Researcher: This site on the Paenibacillus DNA mismatch repair protein MutT mixes aromatic rings with charged and polar groups. How can a 72-residue minibinder cover the rings without stranding those groups away from water?

The target sequence: MIRDFEAGDPRYGTERQVLVQCDEDESFYRFAGGTVEYGETASEAIVREFMEEYDLEVRVGPLMAVNEHFFQYYGKEHHQVTLIHLCELEHTNDIPEPLWHKEHSSVKLVWRTLSQLKRRPVYPEGIFALLDKDAPPIAHLVTGRGPR

The starting binder: RPLSDLSDEELREQFEAFLREHGFDPSLARDPEVFARYKRVIQSGLAMGEAAFSAANDYIRRWLEELQRAAQ

Computed backbone of the complex, before any changes:
Amino acid sequence: MIRDFEAGDPRYGTERQVLVQCDEDESFYRFAGGTVEYGETASEAIVREFMEEYDLEVRVGPLMAVNEHFFQYYGKEHHQVTLIHLCELEHTNDIPEPLWHKEHSSVKLVWRTLSQLKRRPVYPEGIFALLDKDAPPIAHLVTGRGPR
Amino acid sequence: RPLSDLSDEELREQFEAFLREHGFDPSLARDPEVFARYKRVIQSGLAMGEAAFSAANDYIRRWLEELQRAAQ
Repeated sequence: MIRDFEAGDPRYGTERQVLVQCDEDESFYRFAGGTVEYGETASEAIVREFMEEYDLEVRVGPLMAVNEHFFQYYGKEHHQVTLIHLCELEHTNDIPEPLWHKEHSSVKLVWRTLSQLKRRPVYPEGIFALLDKDAPPIAHLVTGRGPR
Repeated sequence: RPLSDLSDEELREQFEAFLREHGFDPSLARDPEVFARYKRVIQSGLAMGEAAFSAANDYIRRWLEELQRAAQ
């Protein structure tokens, strides 16, 4: 995920902004990324995916969370493990907002403040508490599973 | 099948199953406005990935709960 510590100035009342992925109507928010391919690290996958999907160069920072997500897809149960890194844009200027996905015209990136993000679901569940922290311990998030 | 290849009929069948699973009226899948919103949200979720499909369904469930509540 990408965070901007200071995007503009209204004087120091500016909240931290996060670059989030959503549909045109902003029904819910996620973070851009993708599947780690054979022979690459999570960091290399992040760099590749941002370039492929958005023509964005990113600098990958520390691992912030590992998410275990349980869900059904076409009647099959899935258990996905996601490595979530803090990232920064390599070039901080003049990125369009919204920035539309190169292959899916209904998918975009937008900058949103933490206050704005509270108005809609942000996935994975539990990630929101991490967005305002600089160096937290690595979180282990388990989502999509009922009580056992 | 590719994530975005579902026909309207296939999406409607999935929506009916979703509605039954969560205790909603399955005939909502035949309401053009309701189906159109379901379709937009699900297709965008699929475009964002399989885990986003799960998030899209959770959003739809919450939205339908609000619609049902507003109709009372």

Modeller: It starts by laying helices 3 and 4 against the target's strands and loops. All structures and outcomes here are computed, and none comes from an experiment. Each mutant is compared with the parent sequence, meaning the best design so far, and substitutions are always in the binder.

Researcher: Would R62V make the complex more or less stable?

Modeller: About equally stable, as predicted, so the parent sequence stays. R62 in helix 4 only grazes target P121 and Y123, and valine finds no lasting partner. The binder shifts, trading hydrogen bonds to target S106, H69 and Y123 for others to Q80 and the Q72 backbone.

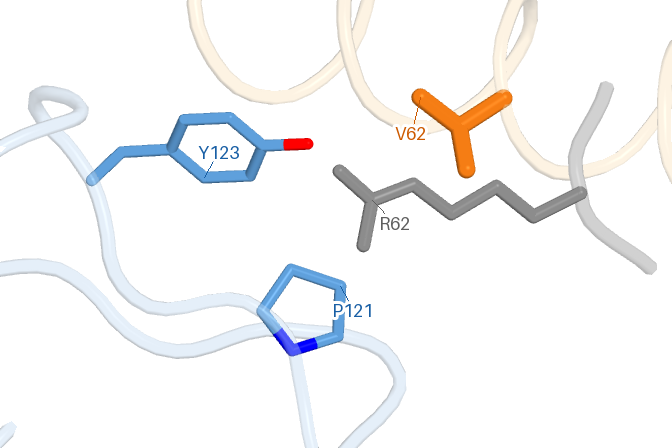
R62V near target P121 and Y123, with the old side chain gray, the new one orange and target residues blue. Here and below, any dashes link polar atoms that lie close in one sampled model; the text goes by what most predictions agree on, which may be fewer bonds.

Researcher: Does E50P improve binding?

Modeller: Yes, predicted binding improves greatly, and this becomes the parent sequence. The glutamate in helix 4 rests against target F71, while proline lies against both F71 and Y73. Binder A47 also gains a backbone hydrogen bond to target H104, though some other contacts go. A rigid, uncharged ring plausibly suits this aromatic patch better than a carboxylate.

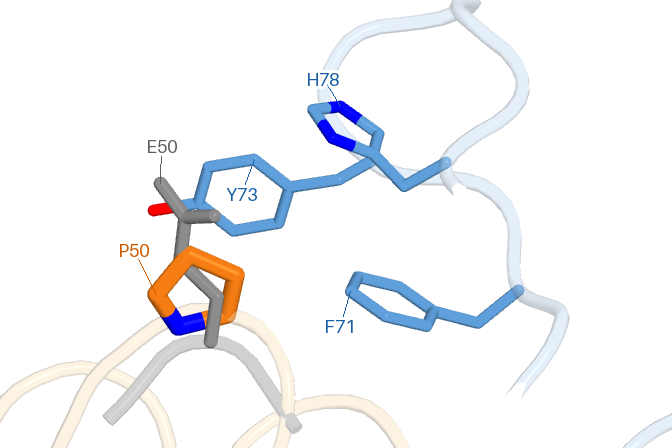
E50P beside target F71, Y73 and H78.

Researcher: Is A51L positive, negative or null for affinity?

Modeller: Null, by prediction, so alanine stays. A51 in helix 4 skims target R30, F71 and Q80, whereas leucine presses on H69 and Y123. The binder moves and loses backbone hydrogen bonds to target Y74 and H104, which may cancel the added packing.

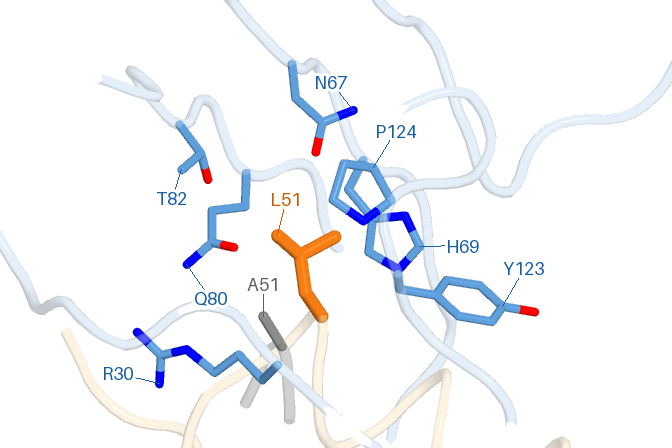
A51L among target R30, H69, Q80 and Y123.

Researcher: Is M48N/A55I likely to hurt the interaction?

Modeller: No, it is expected to stay about the same, and neither is kept. Asparagine gives up the methionine's packing on target Q21 and V107, while isoleucine meets target F28 and Y123 as alanine does. Binder L46 settles onto target Q21, C22 and D23, perhaps compensating.

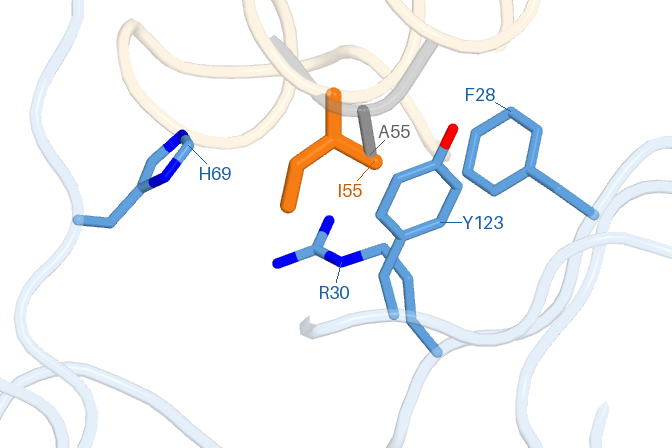
A55I beside target F28, R30 and Y123.

Researcher: Is L3M/P50F/A52E an improvement on the parent sequence?

Modeller: No, it is a large predicted step backward. In the binder's opening loop, methionine adds contact with target Y73 but loses the backbone hydrogen bond to Y74. Phenylalanine trades target Y73 for H78, and glutamate touches target R30, as alanine does, without forming a salt bridge. Hydrogen bonds to target H69 and Y123 also go, and no single substitution can be blamed.

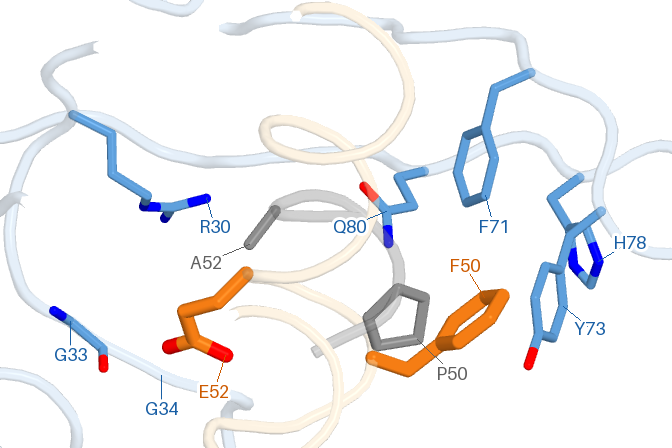
P50F/A52E with target R30, F71, Y73 and H78.

Researcher: What would S44K do to the stability of the complex?

Modeller: It is predicted to be far less stable. S44 in helix 3 lightly touches target D23, S106 and V107. With lysine, the binder cannot be placed reliably, so contacts cannot explain the loss. A long side chain may simply not fit, despite the nearby acid.

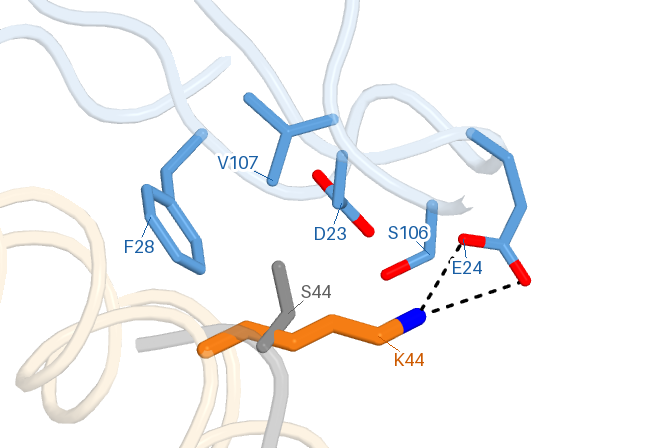
S44K near target D23, S106 and V107.

Researcher: Does L3A/P50S/A56L bind better than the parent sequence?

Modeller: No, modelled binding is on a par, and it is set aside. Alanine lets go of target Y74, serine leaves F71 and Y73 to hydrogen-bond with target T35, and leucine keeps the contact with target F28. The binder repositions, its Q14 now engaging target Y74, so this says little about serine in the earlier arrangement.

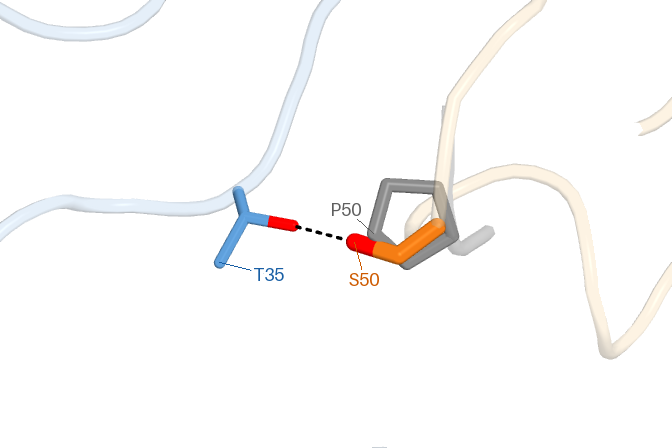
P50S near target T35, with the old binder laid onto the new pose.

Researcher: How would you rate P50Y/Y59W for affinity?

Modeller: Strongly negative, in the prediction. Tyrosine at 50 keeps target F71 and hydrogen-bonds to H78, but leaves Y73. Tryptophan at 59, in helix 4, keeps target S27 and F28 and bonds to the S27 backbone, but loses P121 and the backbone hydrogen bond to Y123. Either larger ring could be responsible.

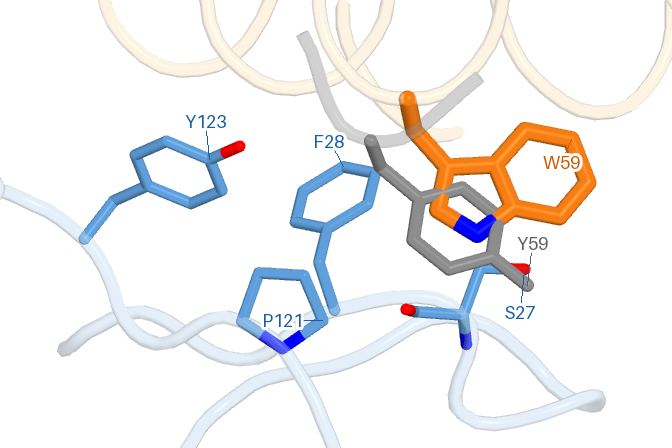
Y59W with target S27, F28, P121 and Y123.

Researcher: Would V34L/A55N harm the interaction?

Modeller: No, it is predicted to help, and both enter the parent sequence. Asparagine keeps alanine's packing on target F28 and Y123 and adds a hydrogen bond to target R30, whose guanidinium is a natural donor for an amide oxygen. That bond is a plausible cause. Position 34 in helix 3 has no lasting target contact either way, but an indirect contribution cannot be excluded.

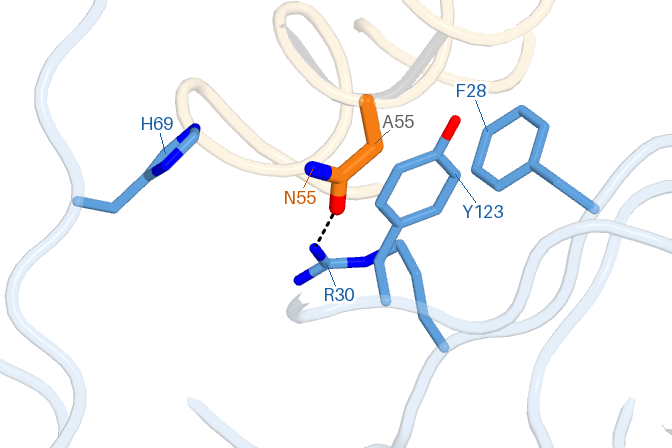
A55N beside target F28, R30 and Y123.

Researcher: Is P50L/A51H/A52W an advance?

Modeller: No, a step backward in computed binding. Leucine retains target F71 and Y73, and histidine hydrogen-bonds to target Q80. Tryptophan spreads beyond target R30 onto Q21, C22, F28 and V107, while binder M48 loses Q21 and F28. It may be displacing a useful neighbour, though the proline is gone too.

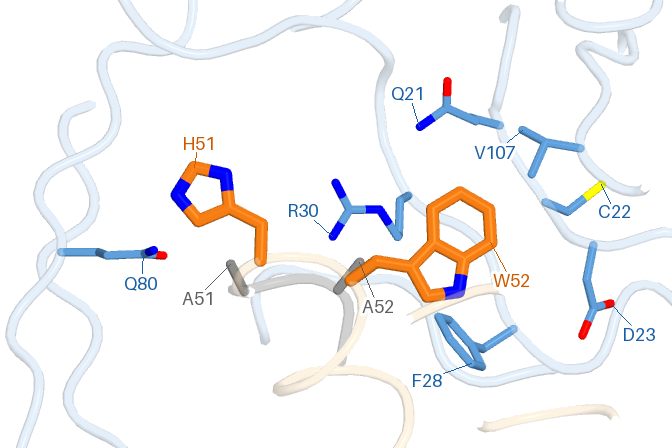
A51H/A52W with target Q21, F28, R30, Q80 and V107.

Researcher: With Y59D, is the complex more or less stable?

Modeller: Much less stable, by prediction. Aspartate still meets target S27 and F28, but loses the tyrosine's packing on P121 and its backbone hydrogen bond to Y123. This lone substitution suggests that a broad ring suits that largely nonpolar surface much better than a short, charged group.

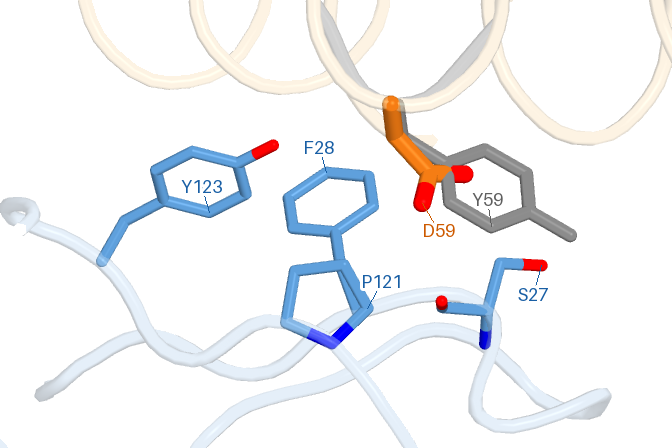
Y59D with target S27, F28, P121 and Y123.

Researcher: Does binding improve with L19A/A47P/P50E?

Modeller: No, predicted binding declines. Position 19 in helix 1 has no steady target contact before or after. Proline at 47 loses alanine's packing and backbone hydrogen bond with target H104, and might distort helix 3. Glutamate still reaches target F71 and Y73, but brings charge to them. A new salt bridge from binder R62 to target E125 apparently cannot make up the difference.

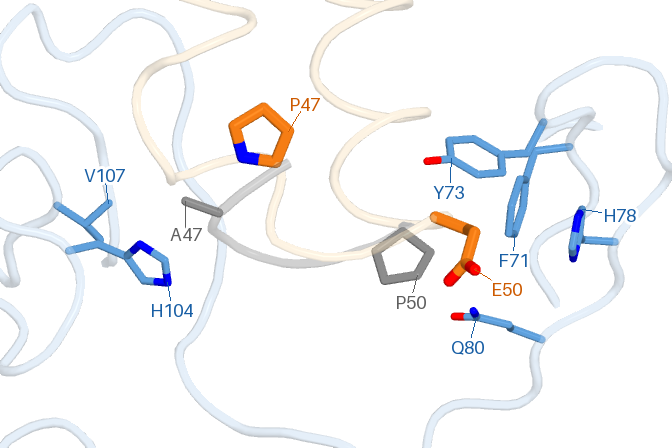
A47P/P50E with target F71, Y73 and H104.

Researcher: Is S44A/A52G/F53Y positive, negative or null?

Modeller: Positive for predicted affinity, and all three join the parent sequence. Alanine at 44 packs against target D23, which serine only brushes. Glycine eases away from target R30, tyrosine keeps phenylalanine's contact with target Y73, and binder M48 gains target C22. Smaller residues may let the helices seat more closely, but no substitution is isolated.

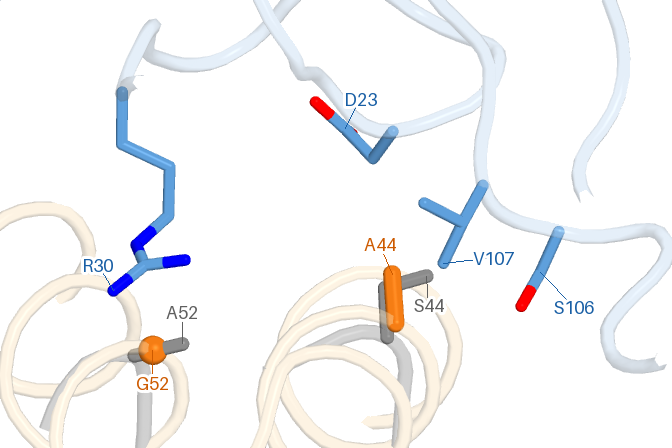
S44A/A52G with target D23, R30, S106 and V107.

Researcher: Is L46K/S54I/Y59I likely to hurt?

Modeller: Yes, it is expected to weaken binding. Position 46 merely swaps a glancing contact with target Y73 for one with Y74. Isoleucine at 54 keeps target F71 but has no hydroxyl to bond with H69. At 59 it preserves the packing yet loses the backbone hydrogen bond to target Y123. The missing polar links may explain the cost.

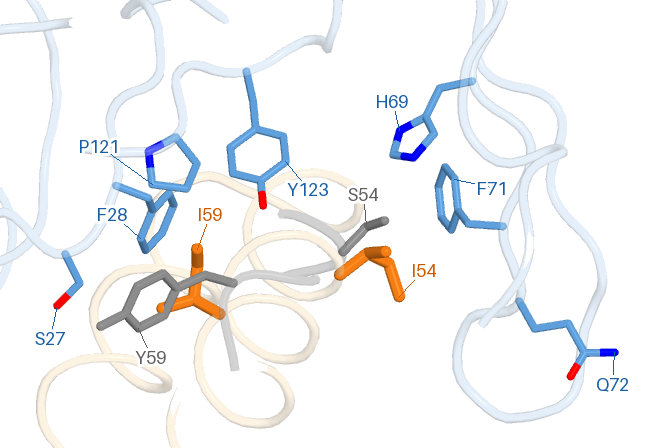
S54I/Y59I with target F28, H69, F71 and Y123.

Researcher: Is R40A/M48E/Y53Q better than the parent sequence?

Modeller: No, it is a major setback in modelled binding. Alanine removes the salt bridge from helix 3 to target D25. Glutamate abandons methionine's packing on target Q21, C22, F28, R30 and V107 for a hydrogen bond to H104. Glutamine still touches target Y73, though without a ring. Any of these could contribute.

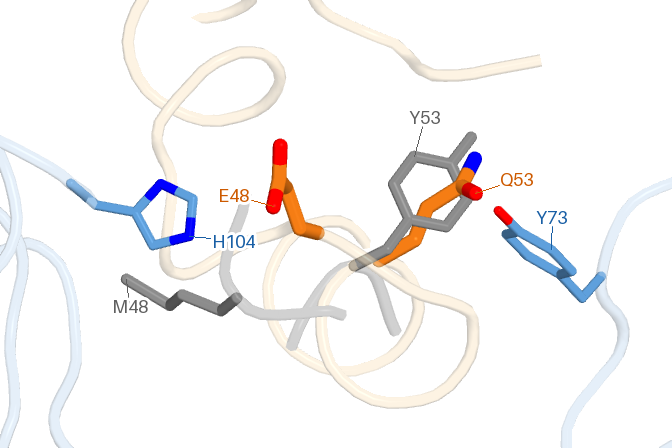
M48E/Y53Q near target Y73 and H104, with the old binder laid onto the new pose.

Researcher: Would R1E leave the complex more or less stable?

Modeller: About equally stable in the prediction, so arginine stays. This terminal residue only skims target Y74, and glutamate makes no lasting contact. Binder L3 loses its backbone hydrogen bond to target Y74 while binder Q14 gains a bond there, possibly an even trade.

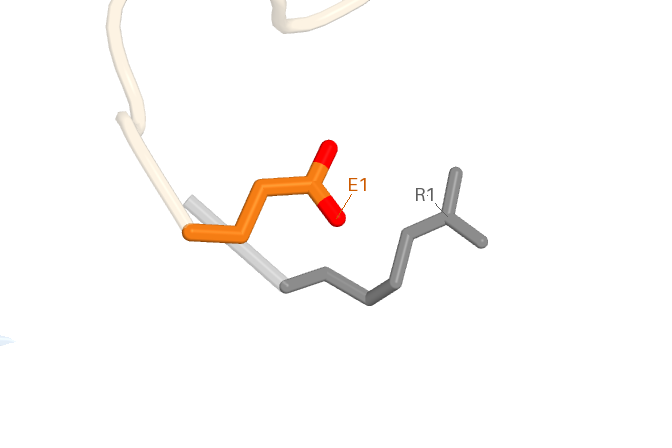
R1E with the old binder laid onto the new pose and no target residue near enough to draw.

Researcher: Which design is best overall?

Modeller: The one carrying V34L/S44A/E50P/A52G/F53Y/A55N. It is predicted to bind far better than the start, with a confidently modelled interface.

Its sequence: RPLSDLSDEELREQFEAFLREHGFDPSLARDPELFARYKRVIQAGLAMGPAGYSNANDYIRRWLEELQRAAQ

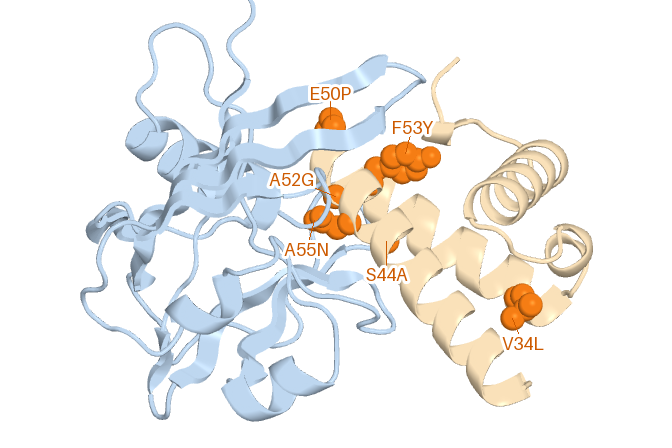
The final complex, with the target pale blue, the binder pale orange and side chains that differ from the start as orange spheres.

Researcher: What does this target want from a binder?

Modeller: The predictions most clearly favor proline at 50 against target F71 and Y73, and tyrosine at 59 across target S27, F28 and P121. Combined substitutions suggest small residues at 44 and 52, and asparagine at 55 to bond with target R30.

The favored interface also has R40 pairing with target D25, S54 and D58 bonding to target H69 and Y123 respectively, a ring at 53 on target Y73, L3 on target Y74 and A47 on target H104. Flexible, nonpolar M48 covers the patch around target Q21 and V107, although one mutant tolerates asparagine there.

The predictions argue against lysine at 44 and aspartate at 59. Less certainly, they disfavor aromatics or glutamate at 50, bulk at 52, proline at 47 and glutamate at 48. Extra contacts often bring no predicted gain when established packing or hydrogen bonds are lost along the way.